An arginine on a helix of the target, a RAMA domain-containing protein, lay at the centre of the site, where all three binding loops of a nanobody met it. The target sequence, which may represent a single domain, was: MHRIEVDDEVWAEMERHVKGFEQPNDVLRRLLLKDTAKAIKVDVTAGKKGRLLPLIQAGIVKPGEKLKHEQTRKGNVFEAEVTDSGWITTSKGVYQAPSPALVDLVGSQIDGWANWLHVPTGKTLRQLRFKLDQQNGSGM

The nanobody began as: EVQLVESGGGLVQAGESLRLSCAASGSSISNYDAGWYRQPPGKQREGVAAIFRNGNAAYAESVKGRFAISKANAKNTVYLQMNSLRPEDTAVYYCKVEGAYDEYWGQGTQVTVSS

A model of the two together, with the target as the first chain:
Amino acid sequence: MHRIEVDDEVWAEMERHVKGFEQPNDVLRRLLLKDTAKAIKVDVTAGKKGRLLPLIQAGIVKPGEKLKHEQTRKGNVFEAEVTDSGWITTSKGVYQAPSPALVDLVGSQIDGWANWLHVPTGKTLRQLRFKLDQQNGSGM
Amino acid sequence: EVQLVESGGGLVQAGESLRLSCAASGSSISNYDAGWYRQPPGKQREGVAAIFRNGNAAYAESVKGRFAISKANAKNTVYLQMNSLRPEDTAVYYCKVEGAYDEYWGQGTQVTVSS
């Protein structure tokens, strides 16, 4: 058993979460182990490579660069950002691959490799990936 | 489900030309990006040329100016015109199409260029 000291503000916040006759440790277990397990689950997926990582490693795409998809007739512009590990971040989440990222924004089936435009180069992600295929098609 | 069949390979002398065809069935190639890859003897498969749905084409540096990729949607066929062939172009040539979640490969056609 461990002991900690908490200030009045922390104590008052913990008390607002008490249900029934829970002791302080019961409250902390319910709140912290639930959140810790969720945080650990996200952390244990660390090291999973996003589908754009080979483009980053080859210097074709840099982390933080923008992607876009325009539906000119509908007036929609969808945006995304490349992460350090080659994932894609949109307003709706973080995606390992280009197509799921775009499908969730558009609401229907669409090829993300063909339709995500890399803003700095003006090329689609599939065009950029073909640069890797020119030397080692199976490896890249 | 798409099936791809390559044809047009063979044995030629250096400096000659060949035209490869990749006939697709099962779905329209207008829904796919298409490309040609090759596997030289004892080496890994490498990208040669691609034609994208947005109309752009791309080529490996070793074939620029000599090879031309094209697509005939009415015939559901992808072509590779190979001019000024060199012995180092000797390989099995494969057609590929790629969509949102799927890709398909042909069985390959042998191209052999003798000096």

All structures and binding changes described here were computed, not measured.

In the starting model that arginine, R126, formed salt bridges with the binder's D33 in CDR1 and E98 in CDR3, and lay against F52 in CDR2. One helical turn along, the target's F130 was surrounded by the binder's Y37, A50, F52 and A58. In a nearby target loop, D111 paired with the binder's R53.

In trial 1, the predicted effect of A50V was to weaken binding greatly. The CDR2 alanine had rested against the target's F130, whereas the valine variant could not be placed reliably on the target. A branched side chain may have needed more room than the ring allowed.

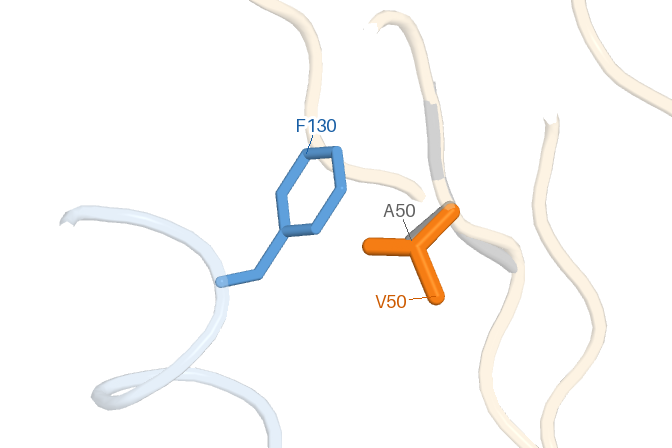
A50V overlaid on the earlier pose beside target F130, with the old side chain gray, the new one orange and the target blue. These views use one predicted model apiece and draw its polar contacts as dashes; the text counts only contacts that most of the models share.

In trial 2, the G99K form was predicted to perform far worse than the running best, still the starting design. The backbone of this CDR3 glycine had hydrogen-bonded to the target's R126; with lysine, no dependable binding mode emerged. Added bulk or lost backbone freedom could explain this, perhaps aggravated by positive charge near the arginine.

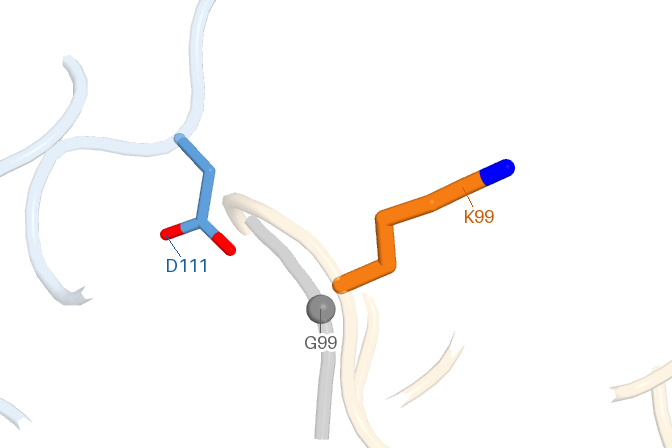
G99K shown with target D111.

For K96F, in trial 3, the computed verdict was a severely impaired binder. The CDR3 lysine had sat near the like-charged R129 of the target, yet replacing it left the complex without a well-defined arrangement. That contact did not explain the loss, and the lysine may instead have supported the binder's own loop.

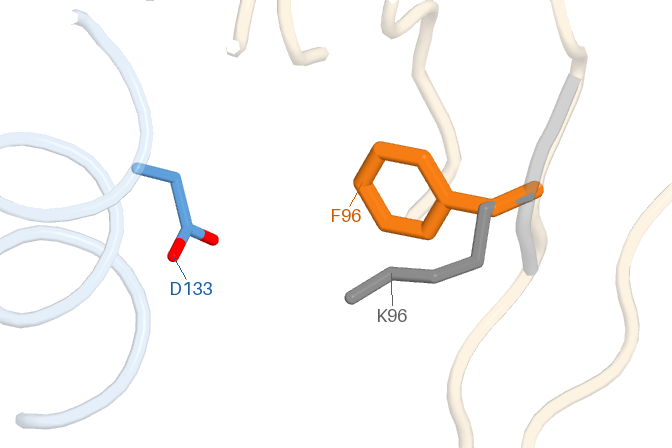
K96F overlaid on the earlier pose, with target D133.

Trial 4, A100D, was marked by the prediction as probably a much worse binder. The CDR3 alanine had lain against the target's D111 and made backbone hydrogen bonds to both S99 and D111. The variant had no trustworthy pose, plausibly because it brought one carboxylate up against another.

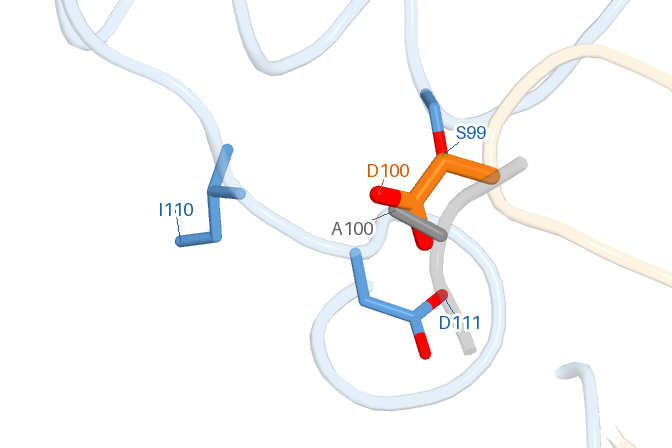
A100D shown with target S99, I110 and D111.

What F52R did to modelled binding in trial 5 was weaken it sharply. The phenylalanine had spread across the target's R126, Q127 and F130, while the arginine variant's placement was uncertain. Trading a nonpolar ring for a flexible cation probably cost packing and added repulsion from R126.

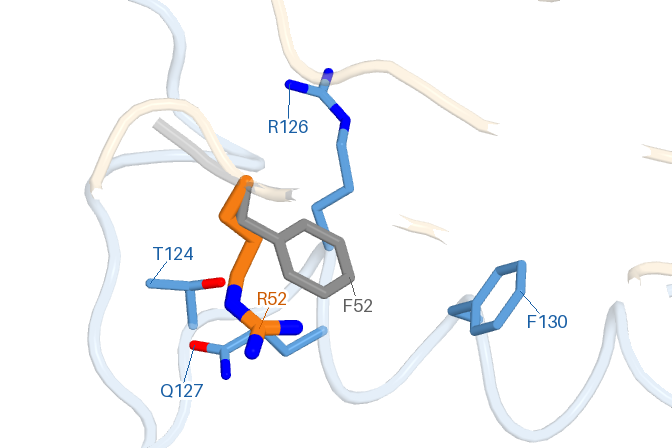
F52R overlaid on the earlier pose, with target T124, R126, Q127 and F130.

Against the target, the E98Q form of trial 6 was expected to fare far worse than the running best. The glutamate had made salt bridges to the target's R126 and R129, and without it no convincing complex emerged. Since glutamine is nearly the same size, the lost charge was the likely cause.

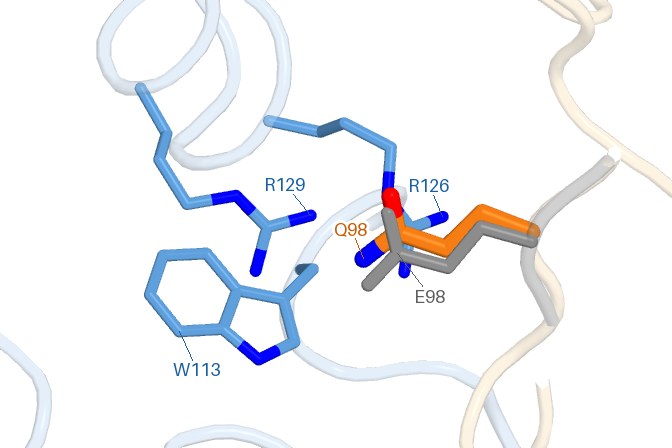
E98Q overlaid on the earlier pose, with target W113, R126 and R129.

Trial 7 introduced F52H, and the predicted verdict was a greatly impaired binder. The phenylalanine's contacts with the target's R126, Q127 and F130 again gave way to an unresolved pose. Histidine is aromatic but smaller and more polar, which suggested that this patch favored a broad hydrophobic face.

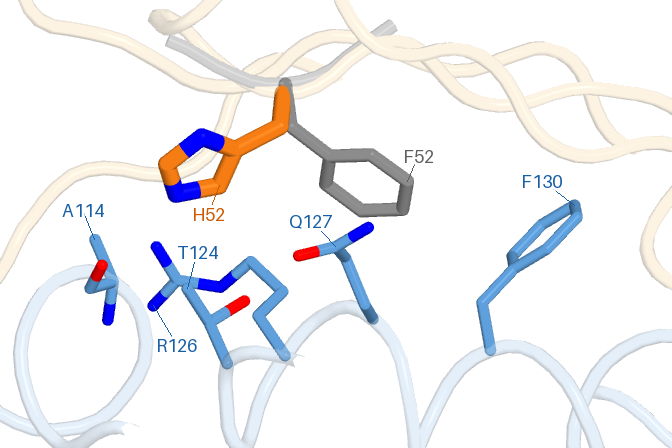
F52H overlaid on the earlier pose, with target residues including R126, Q127 and F130.

Y101F, in trial 8, registered in the computation as probably a far poorer binder. The CDR3 tyrosine had leaned on the target's S99, and removing only its hydroxyl left the binder's position in doubt. No hydrogen bond from that group to the target had been identified, so the contacts did not account for so large an effect.

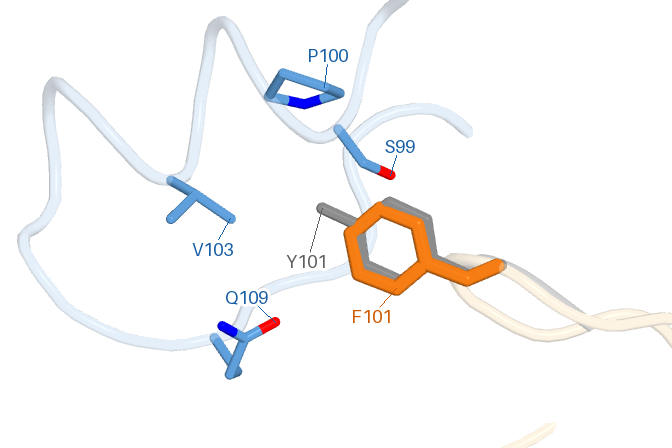
Y101F shown with target S99, P100, V103 and Q109.

The effect of E98W in trial 9 was a large drop in predicted binding. Where glutamate had bridged the target's R126 and R129, tryptophan yielded no reliable complex. Like glutamine, it offered the arginines no countercharge, and its bulk may have added to the difficulty.

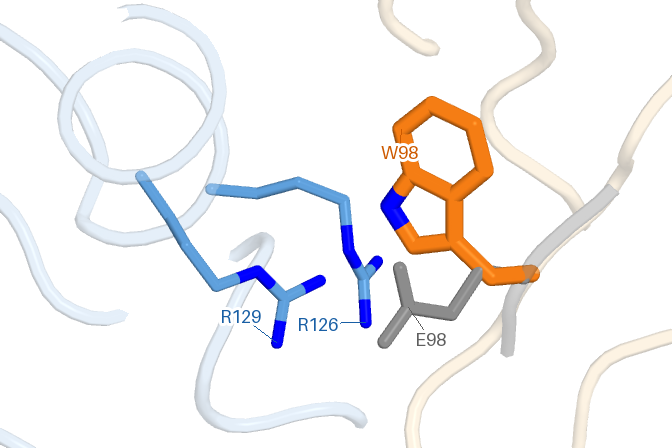
E98W overlaid on the earlier pose, with target R126 and R129.

In trial 10, the Y59V form was predicted to perform better than the running best. The CDR2 tyrosine had hydrogen-bonded to the target's Q134 through its backbone, whereas valine only grazed F130 and Q134. These lighter contacts did not explain the gain, though valine's preference for extended strands may have helped position its neighbors. The substitution was carried forward.

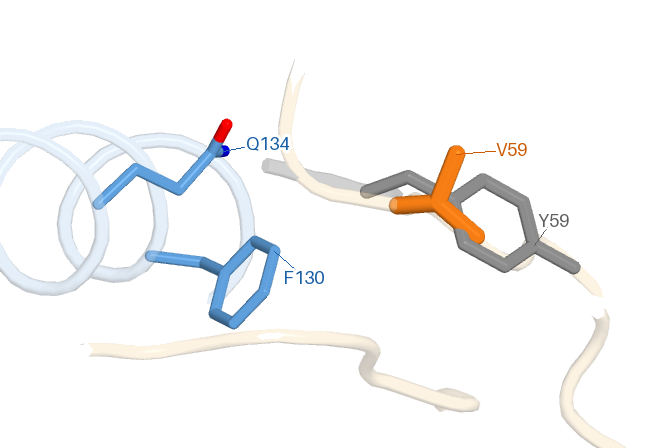
Y59V shown with target F130 and Q134.

Trial 11 added A58E, and the computed verdict was an improved binder. This CDR2 alanine had touched only the target's F130. Glutamate kept that contact and reached further, forming a salt bridge with the target's K123 and a hydrogen bond with Q127. Its methylene groups could lie against the ring while its carboxylate met polar partners, apparently outweighing a lost backbone hydrogen bond from binder A100 to target S99. A58E/Y59V became the running best.

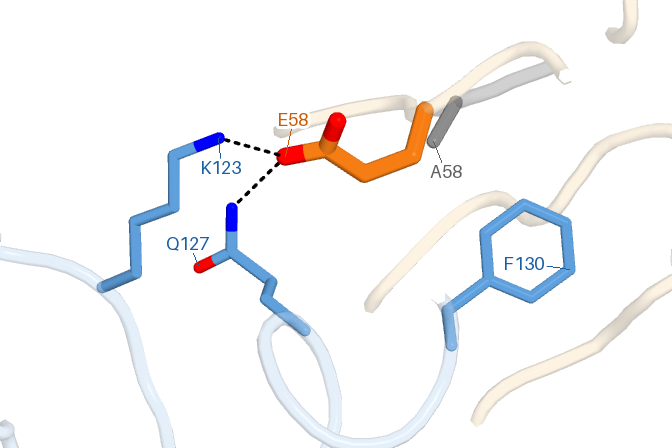
A58E shown with target K123, Q127 and F130.

Trial 12, G99Y, was marked in the modelling as probably a much worse binder. Tyrosine settled against the target's D111, but the glycine's backbone bond to R126 disappeared. So did two hydrogen bonds elsewhere, from binder N54 to target Q127 and from the backbone of binder E61 to target Q134. Together with G99K, this suggested that a large side chain here disturbed the seating of the nanobody.

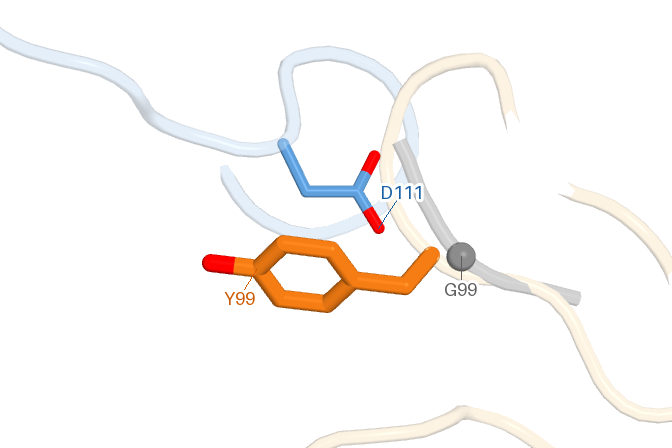
G99Y shown with target D111.

What R53G did in trial 13 was weaken predicted binding severely. The CDR2 arginine had lain against the target's D111 and formed a salt bridge with it, although close to the like-charged R126. Glycine kept no lasting contact, and the backbone bond from binder E61 to target Q134 was also lost. Stripping away the side chain probably left this part of the interface unsupported.

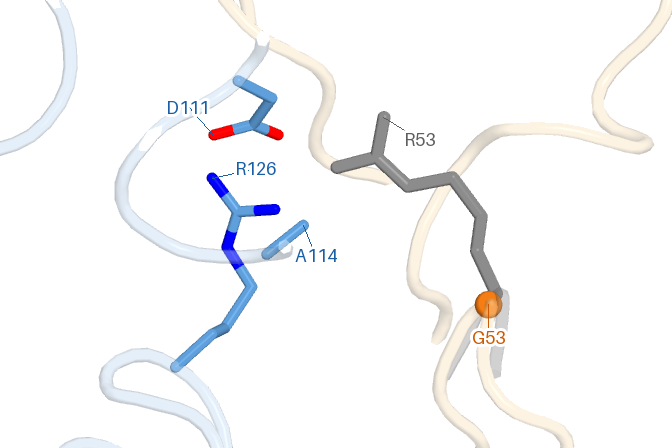
R53G shown with target D111, A114 and R126.

The R53N form of trial 14 was expected to bind worse than the running best. Asparagine gave up the pairing with the target's D111 without finding a consistent partner, and binder E61 again lost its bond to target Q134. The side chain was perhaps too short to span the gap.

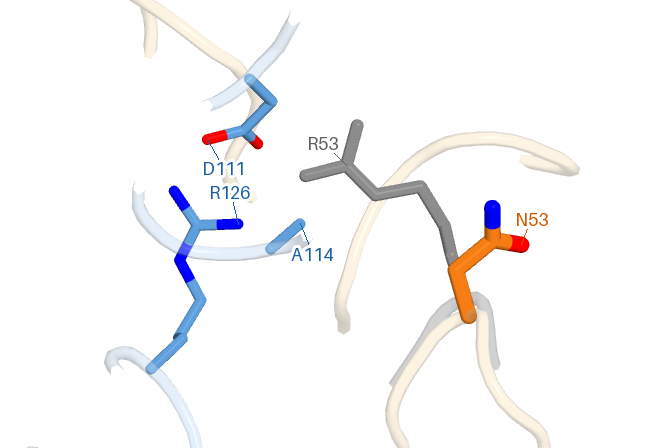
R53N shown with target D111, A114 and R126.

For R53Q, in trial 15, the predicted verdict was a roughly equivalent binder. Glutamine also lacked the salt bridge, but, being one methylene longer than asparagine, it brushed the target's D111, A114 and R126. Reach therefore seemed to matter more than charge, possibly because arginine's attraction to D111 was partly offset by repulsion from R126. The running best retained R53.

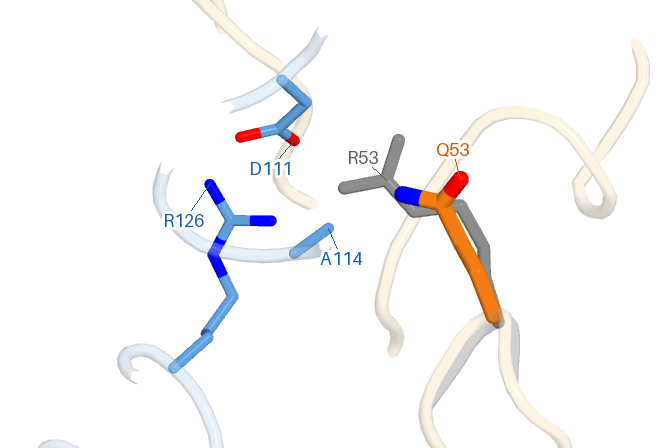
R53Q shown with target D111, A114 and R126.

The best design overall carried A58E/Y59V and was predicted to bind far better than the starting nanobody, with moderate confidence in its modelled interface. Its sequence was: EVQLVESGGGLVQAGESLRLSCAASGSSISNYDAGWYRQPPGKQREGVAAIFRNGNAEVAESVKGRFAISKANAKNTVYLQMNSLRPEDTAVYYCKVEGAYDEYWGQGTQVTVSS

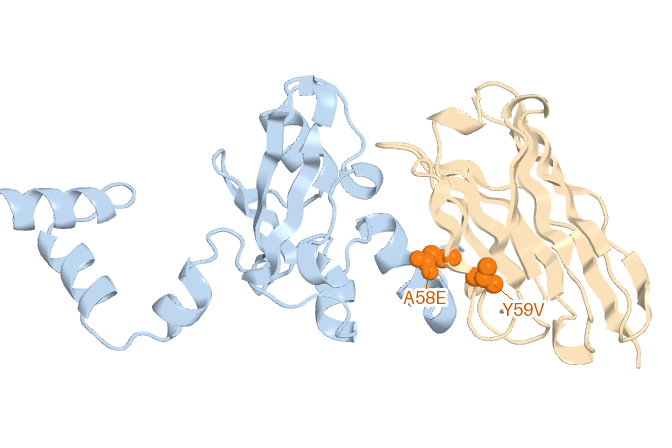
The final complex, with the target pale blue, the binder pale orange and the A58E/Y59V side chains as orange spheres.

The predictions favored a binder that answered the target helix's positive charges with acidic side chains and its nonpolar surface with close packing. On the binder, that meant glutamate at 98 for the target's R126 and R129, glutamate at 58 for K123 and Q127, phenylalanine at 52 against the helix, and a small alanine at 50 beside F130. Valine was preferred to tyrosine at binder position 59, and a long polar side chain, arginine or glutamine, suited 53. CDR3 fared best with K96, G99, A100 and Y101 intact. The changes to avoid, by the same predictions, were added bulk at 50 or 99, a polar or charged replacement at 52, a short residue at 53, loss of charge at 98, and an acid at 100 facing the target's D111.